User: The target is a molybdopterin-dependent oxidoreductase from Actinopolymorpha alba.

Target sequence: MDFVQSRRGESDVSTSGPSHIDARHGLPPGQRWATDWKVLHYGPVPRVTDPSTWELRVGGATASGQEHLLTLATLQSLPQVSVRGDLHCVSGFSVPDLAWEGIPAGALLQLVPPREDVSWVLACAQYGYSANLTLADFRSEGTLLATRVGGQPLPPERGGPLRLVAPHLFAWKGPKWLRSIEYLTEERRGFWEERGYHNTGDPWSGQRYSYQEDG

Starting minibinder: MDYDNMTKEELLAELRKMFEENGGIYELSDDDDDDDDEILKEQLRFLAKFVEKYAKPGENWQAV

Computed backbone of the complex, before any changes:
């Protein structure tokens, strides 16, 4: 188990960084607070019989030059963070004050460092859905690989056992059923970014559609 | 289908049908009576046109 060997669980694993983060910044322009947390996906929820065997692949331009395979158990052995965040749907609705728990994205970057020339990540889900983020957005303090919400394991329809959450971006940037993080030295668009959605997805700037990128 | 002339309620119903026919879930509804729903309507039109023209049976992707 070469990756387990490279993760000694010692000073190489970050234990610094806040254990509780408030990533709420109010209601972005044009959004309204939702009355409930609605589920939206095209195609069925993955059937996961034993979440403890879920694996996350971290690859692309890693500093090691190697792909790393992390089990959910390994991820849960890292320091955990609680993040209070809102969930901003591109359709104009925001779900207030979700209590996420999981692994800070920055801790993943310390565990499996990217090459120095990486500027993007591509986050991919079960069945092939993907979203791109700049490395800066992925590294942002409130970005996490979430395993729990509201004090409970993340329900399958809401992304269990593992989802990316970037509360400062529109929700499509946070793939449910997260299966891989790929480090990229050049921009590569994900599913929606190739199909008419904005490459960044900043709710505070109203960045919903790719045609807005020229302005 | 002329999505540009549909009401918000009609767009929501059509999208729910499209998503459910592919085994998905589309729980957005018209729960607010605010007249300033143009962001939602624009998104619904975009998504309805996308699903009709480009979506393939058996695809699995996420909207929110």
């Amino acid at each position: 188990m070469d990756f387990v060997q490279s993760r000694r669980g010692e000073s190489d694993v970050s234990t610094s960084g806040p254990s509780h983060i408030d990533a709420r910044h109010g209601l972005p322009p044009g959004q309204r607070w939702a009355t409930d947390w609605k589920v939206l996906h095209y195609g069925p929820v993955p059937r996961v019989t034993d979440p403890s065997t879920w694996e996350l692949r971290v690859g692309g331009a890693t500093a090691s030059g190697q792909e790393h395979l992390l089990t959910l158990a390994t991820l849960q052995s890292l320091p955990q963070v609680s993040v209070r965040g809102d969930l901003h749907c591109v359709s104009g609705f925001s779900v207030p004050d979700l209590a996420w728990e999981g692994i800070p994205a920055g801790a993943l970057l310390q565990l499996v460092p990217p090459r120095e020339d990486v500027s993007w990540v591509l986050a991919c889900a079960q069945y092939g859905y993907s979203a791109n983020l700049t490395l800066a957005d992925f590294r942002s303090e409130g970005t996490l690989l979430a395993t729990r919400v509201g004090g409970q394991p993340l329900p399958p329809e809401r992304g269990g056992p593992l989802r990316l959450v970037a509360p400062h971006l529109f929700a499509w940037k946070g793939p449910k059923w997260l299966r891989s993080i790929e480090y990229l030295t050049e921009e590569r668009r994900g599913f929606w970014e190739e199909r008419g959605y904005h490459n960044t997805g900043d709710p505070w700037s109203g960045q919903r559609y790719s045609y807005q990128e020229d302005g | 289908m002329d999505y540009d002339n549909m009401t918000k309620e009609e767009l929501l119903a059509e999208l729910r049908k499209m998503f459910e026919e592919n085994g998905g879930i589309y729980e957005l509804s018209d729960d607010d009576d605010d007249d300033d729903d143009e962001i939602l309507k624009e998104q619904l039109r975009f998504l309805a046109k996308f699903v009709e023209k480009y979506a393939k049976p058996g695809e699995n992707w996420q909207a929110v």

Reply: Every structure and every effect on binding here is predicted by computation, not measured.

User: What does E59->S + W61->F do in the binder?

Reply: This mutant ranks better and becomes the running best. In the binder's loop, S59 touches target Y42 as E59 did. On its strand, F61 keeps the backbone hydrogen bond to Y42 and packs against target Y42, F191 and W192, giving up Y129. The smaller ring may fit this aromatic cluster more easily, but either change could be responsible.

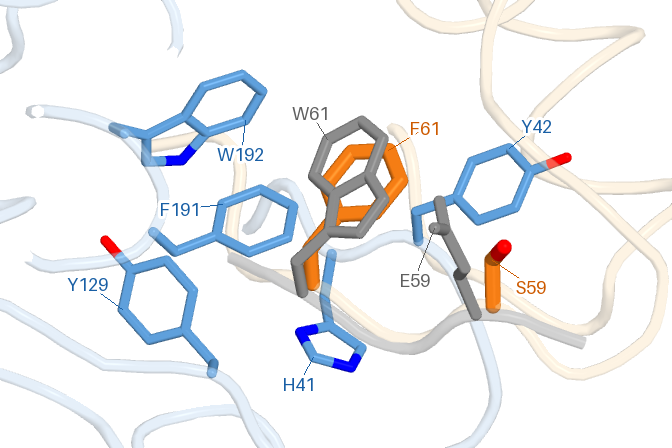
E59->S + W61->F near target Y42, F191 and W192, with old side chains gray, new ones orange and target residues blue. Dashes in these pictures mark polar contacts in a single prediction; the text counts only contacts that most of the models share.

User: And F50->W + A55->L?

Reply: The pair is expected to hurt a great deal. Helix residue W50 still meets target F191, W192 and R195, and loop residue L55 still meets Y42, but binder F46 loses target W192. Both side chains grow without finding new partners, so crowding is plausible.

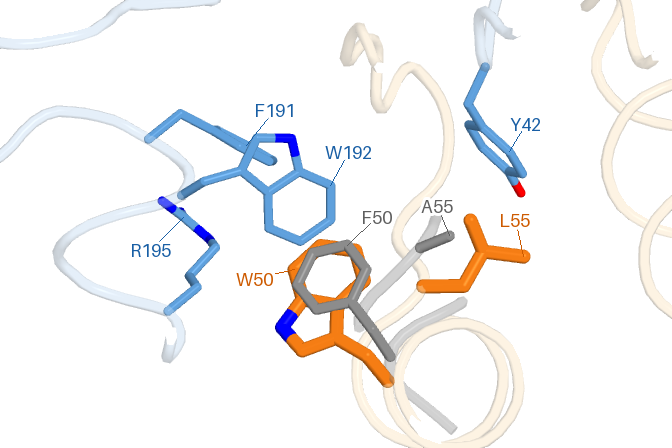
F50->W + A55->L beside target Y42, F191, W192 and R195.

User: How does F46->K + S59->K fare?

Reply: It falls far behind in the prediction. From the binder's third helix, F46 covered target W192, G196, Y197 and Y209, whereas K46 holds no steady contact. K59 only grazes the target around Y42, and binder L28 loses its packing too. A charged, flexible lysine probably replaces a ring poorly on that aromatic surface, though its effect isn't isolated.

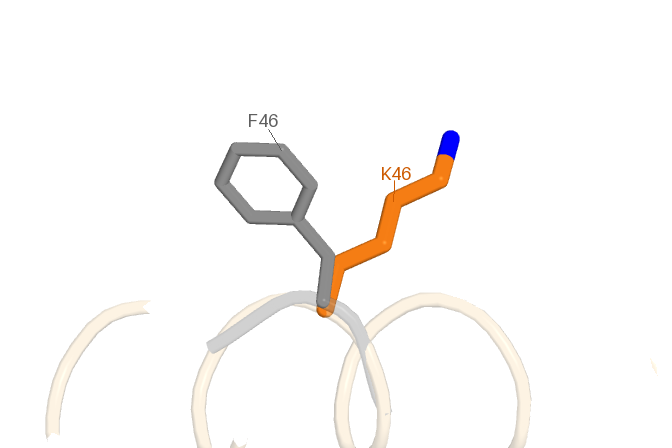
F46->K, with the old binder overlaid on the new pose and no target residue near enough to draw.

User: What about F50->I alone?

Reply: It ranks about level, so F50 stays. Isoleucine keeps target W192 and R195 but loses F191, while binder Y54 picks up R195. A ring seems dispensable here. Binder F46 again loses W192, so that loss alone is unlikely to explain the F50->W + A55->L result.

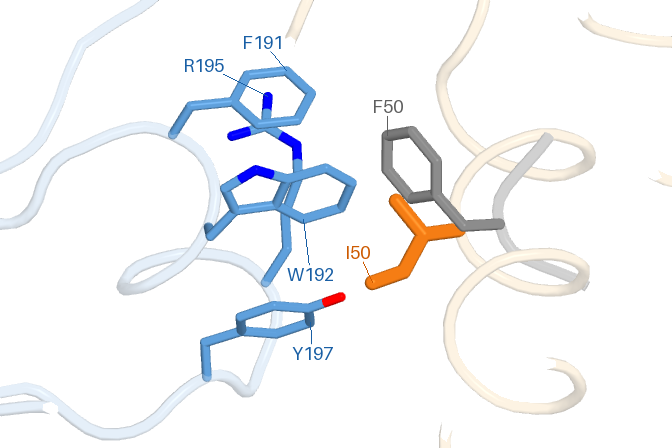
F50->I among target F191, W192, R195 and Y197.

User: And F19->I + F50->Y?

Reply: Together they are predicted to destabilize the complex severely. F19, in the binder's first helix, lay against target H41 and Y42; I19 reaches only Y42. Y50 keeps just target W192, and binder E27 loses its hydrogen bond to the backbone of target V39. The missing ring at 19 or the added hydroxyl at 50 could be the cause.

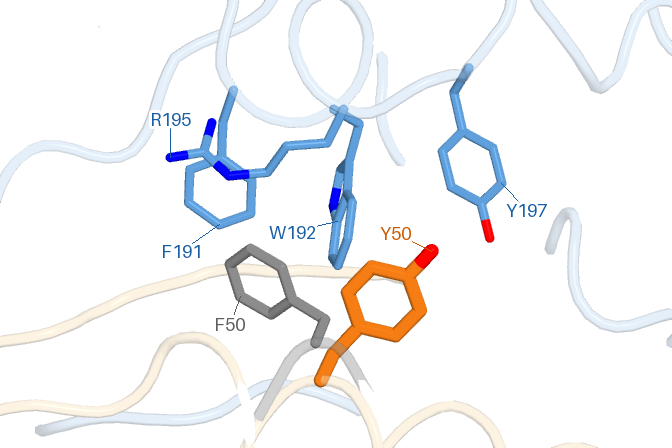
F50->Y with target F191, W192, R195 and Y197.

User: What happens with F19->Y + F61->I?

Reply: The mutant ranks far worse. I61 retains the partners of F61, but Y19 loses target H41. The binder shifts, and its I25 loses both packing on target V39 and a backbone hydrogen bond to H41. Keeping a ring at 19 isn't enough in this pairing.

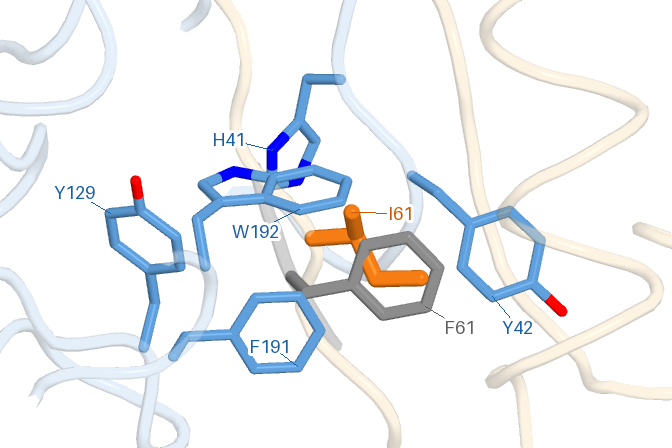
F61->I next to target Y42, F191 and W192.

User: What about F19->I + D32->L?

Reply: This comes out far behind in the prediction. Position 32, in the binder's second helix, only brushes target K38 with either side chain. I19 again misses target H41, the binder moves, and I25 loses the same contacts. That pattern suggests F19 helps hold the neighboring loop against the target's strand.

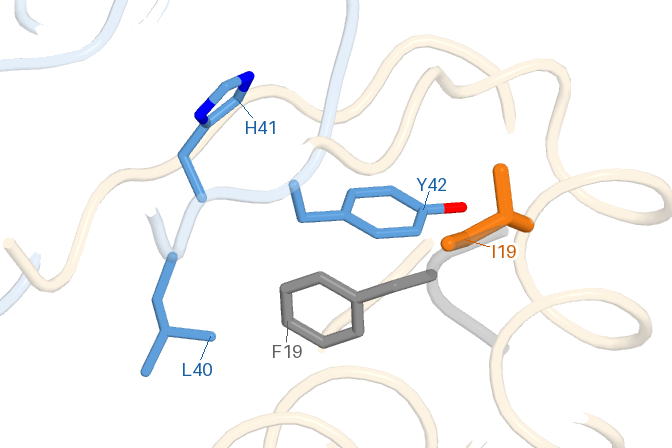
F19->I near target L40, H41 and Y42.

User: And F19->V + Q62->S?

Reply: These are expected to hurt badly, and the binder can't be placed with confidence. Its strand residue Q62 had packed against target Y129, P175 and K176 and hydrogen-bonded to the K176 backbone. Serine is probably too short for that, and valine offers less surface than F19, but the new contacts are unknown.

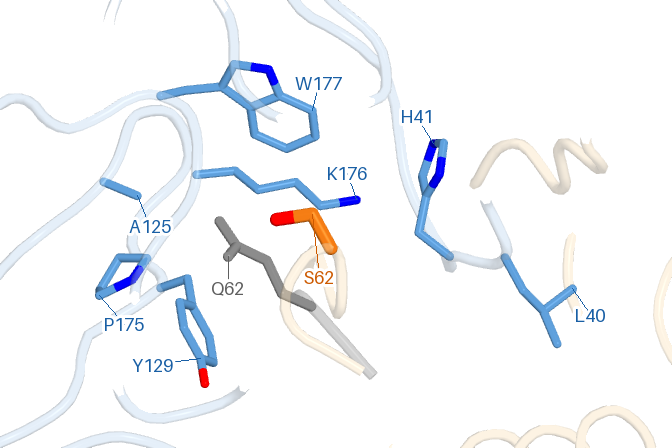
Q62->S with target Y129, P175, K176 and W177.

User: What does A63->I do?

Reply: It is predicted to stabilize the complex and joins the running best. Like alanine, I63 packs on target L40 and pairs with its backbone. Its binder neighbors gain contacts: Q62 with target H41 and Y129, and V64 with F93. Beta-branched side chains favor strands, so isoleucine may steady this segment while covering L40 more fully.

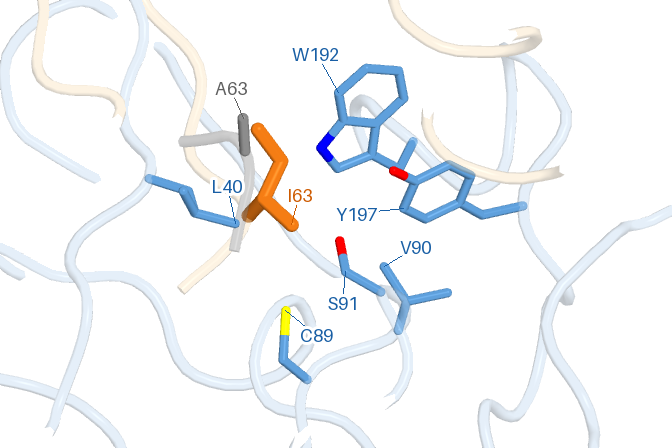
A63->I near target L40, V90 and W192.

User: And L28->T?

Reply: The ranking hardly moves, and L28 is retained. That loop leucine packed on target K38, L40 and F93, while threonine only skims K38. Binder D31 gains hydrogen bonds to target T35, which may offset the lost hydrophobic contact.

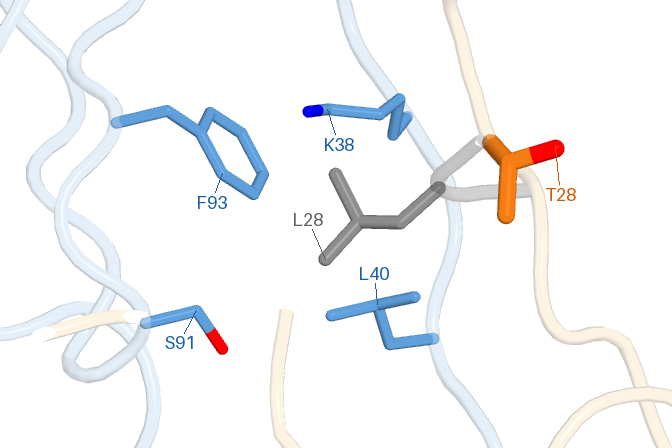
L28->T beside target K38, L40 and F93.

User: How about F61->L + V64->I?

Reply: That ranks worse. L61 loses target Y129 and a backbone hydrogen bond to H41, both made by F61 in the running best, and binder N60 loses target G43. Terminal I64 keeps valine's partners, including target L40, L87, C89 and A171. Leucine may fill the aromatic cluster less well, though tighter packing at 64 could also matter.

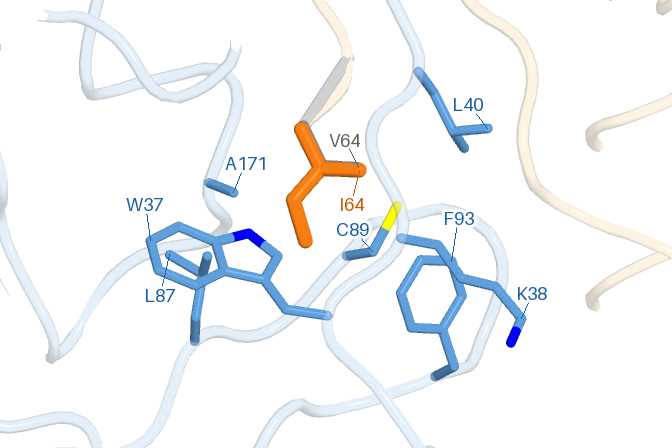
V64->I among target L40, L87, C89, F93 and A171.

User: What about F61->W + I63->F?

Reply: The prediction puts it far behind. W61 keeps the same packing partners but loses the backbone hydrogen bond to target H41. F63 reaches beyond target L40 to V90, W192 and Y197. The added contacts don't explain the drop; perhaps two enlarged side chains strain the short strand.

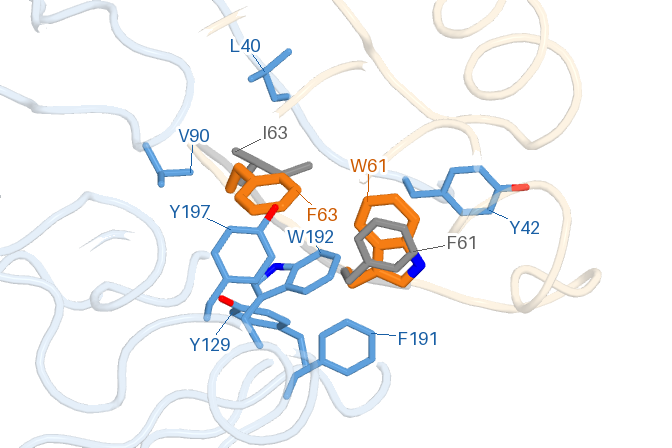
F61->W + I63->F with target L40, Y42, V90, W192 and Y197.

User: And D35->I + F50->I?

Reply: It ranks about the same, and neither change is kept. Loop residue D35 had no steady partner, whereas I35 packs on target G92 and F93. I50 trades target F191 for Y197, and binder D34 loses its salt bridge to target R32. Gains and losses may cancel.

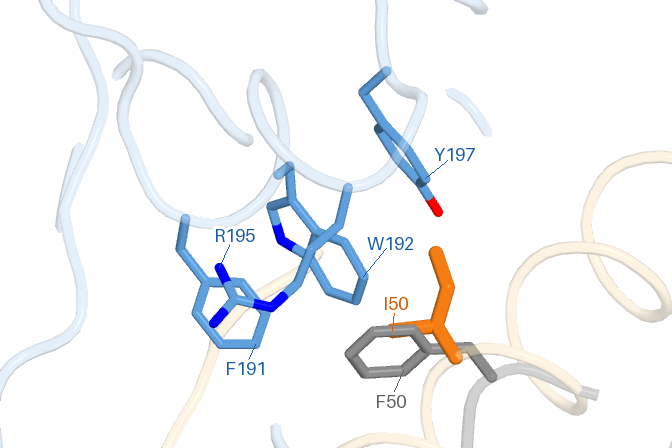
F50->I beside target F191, W192, R195 and Y197.

User: What does L28->T + D35->I give?

Reply: This combination is expected to help, and both changes enter the running best. T28 leaves target F93, while I35 covers it and G92. Binder S29 and D31 gain hydrogen bonds to target K38 and T35, respectively, although the salt bridge to R32 goes. Neither change improved the ranking in its earlier setting, so they may be complementary, with I35 taking over the hydrophobic role as the loop makes polar contacts.

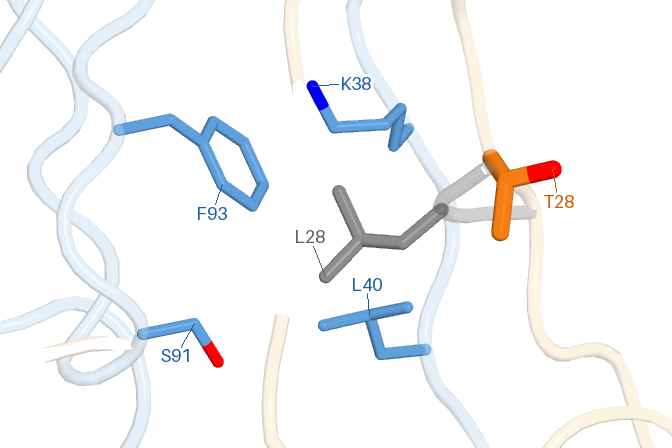
L28->T near target K38, L40, S91 and F93.

User: And G24->W?

Reply: It ranks far worse and is dropped. The binder's loop glycine made only faint contact with target H41, Y42 and G43. Tryptophan packs on Y42, but binder F19 loses H41, N22 loses its hydrogen bond to Y42, and N60 loses G43. The bulky ring probably displaces these neighbors, or the loop needs glycine's backbone freedom.

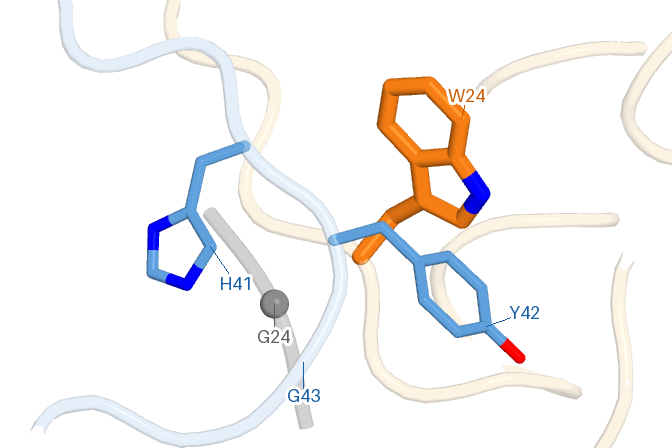
G24->W by target H41, Y42 and G43.

User: Which design is best overall?

Reply: The one carrying L28->T + D35->I + E59->S + W61->F + A63->I, which ranks far better than the start and has a confidently predicted interface.

Its sequence: MDYDNMTKEELLAELRKMFEENGGIYETSDDDDDIDDEILKEQLRFLAKFVEKYAKPGSNFQIV

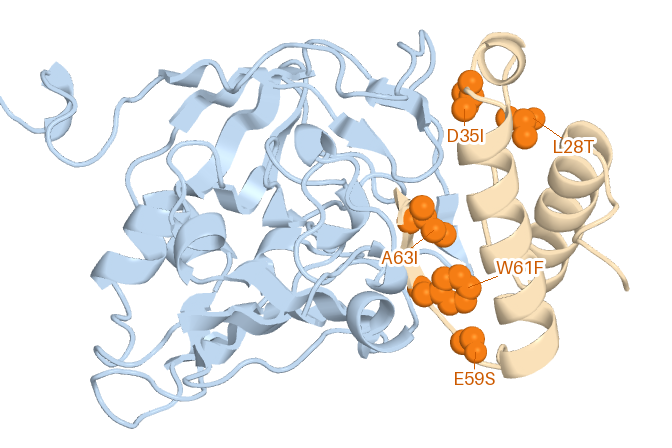
The whole final complex, with the target pale blue, the binder pale orange and side chains that differ from the start as orange spheres.

User: What does this target want from a binder?

Reply: The predictions favor backbone pairing along target V39 to Y42, supplied by binder I25, E27, F61, I63 and V64. Around it, they favor phenylalanine at 19 against target H41 and Y42, phenylalanine at 61 in the cluster of Y42, F191 and W192, and isoleucine at 63 on L40. Binder Q62 reaches the target's K176 backbone, and V64 sits among L87, C89 and A171.

On the binder's third helix, the preferred design keeps aromatic F46 over target W192 and Y197, with phenylalanine or isoleucine at 50 and hydrogen bonds from E42 and Q43 to target tyrosines. Hydrophobic I35 on target F93 is favored together with T28.

The clearest thing to avoid is tryptophan at binder position 24. Replacing F19, putting lysine at 46, shortening Q62, and adding bulkier rings at 50, 61 or 63 also look unfavorable, though each is seen only alongside another change.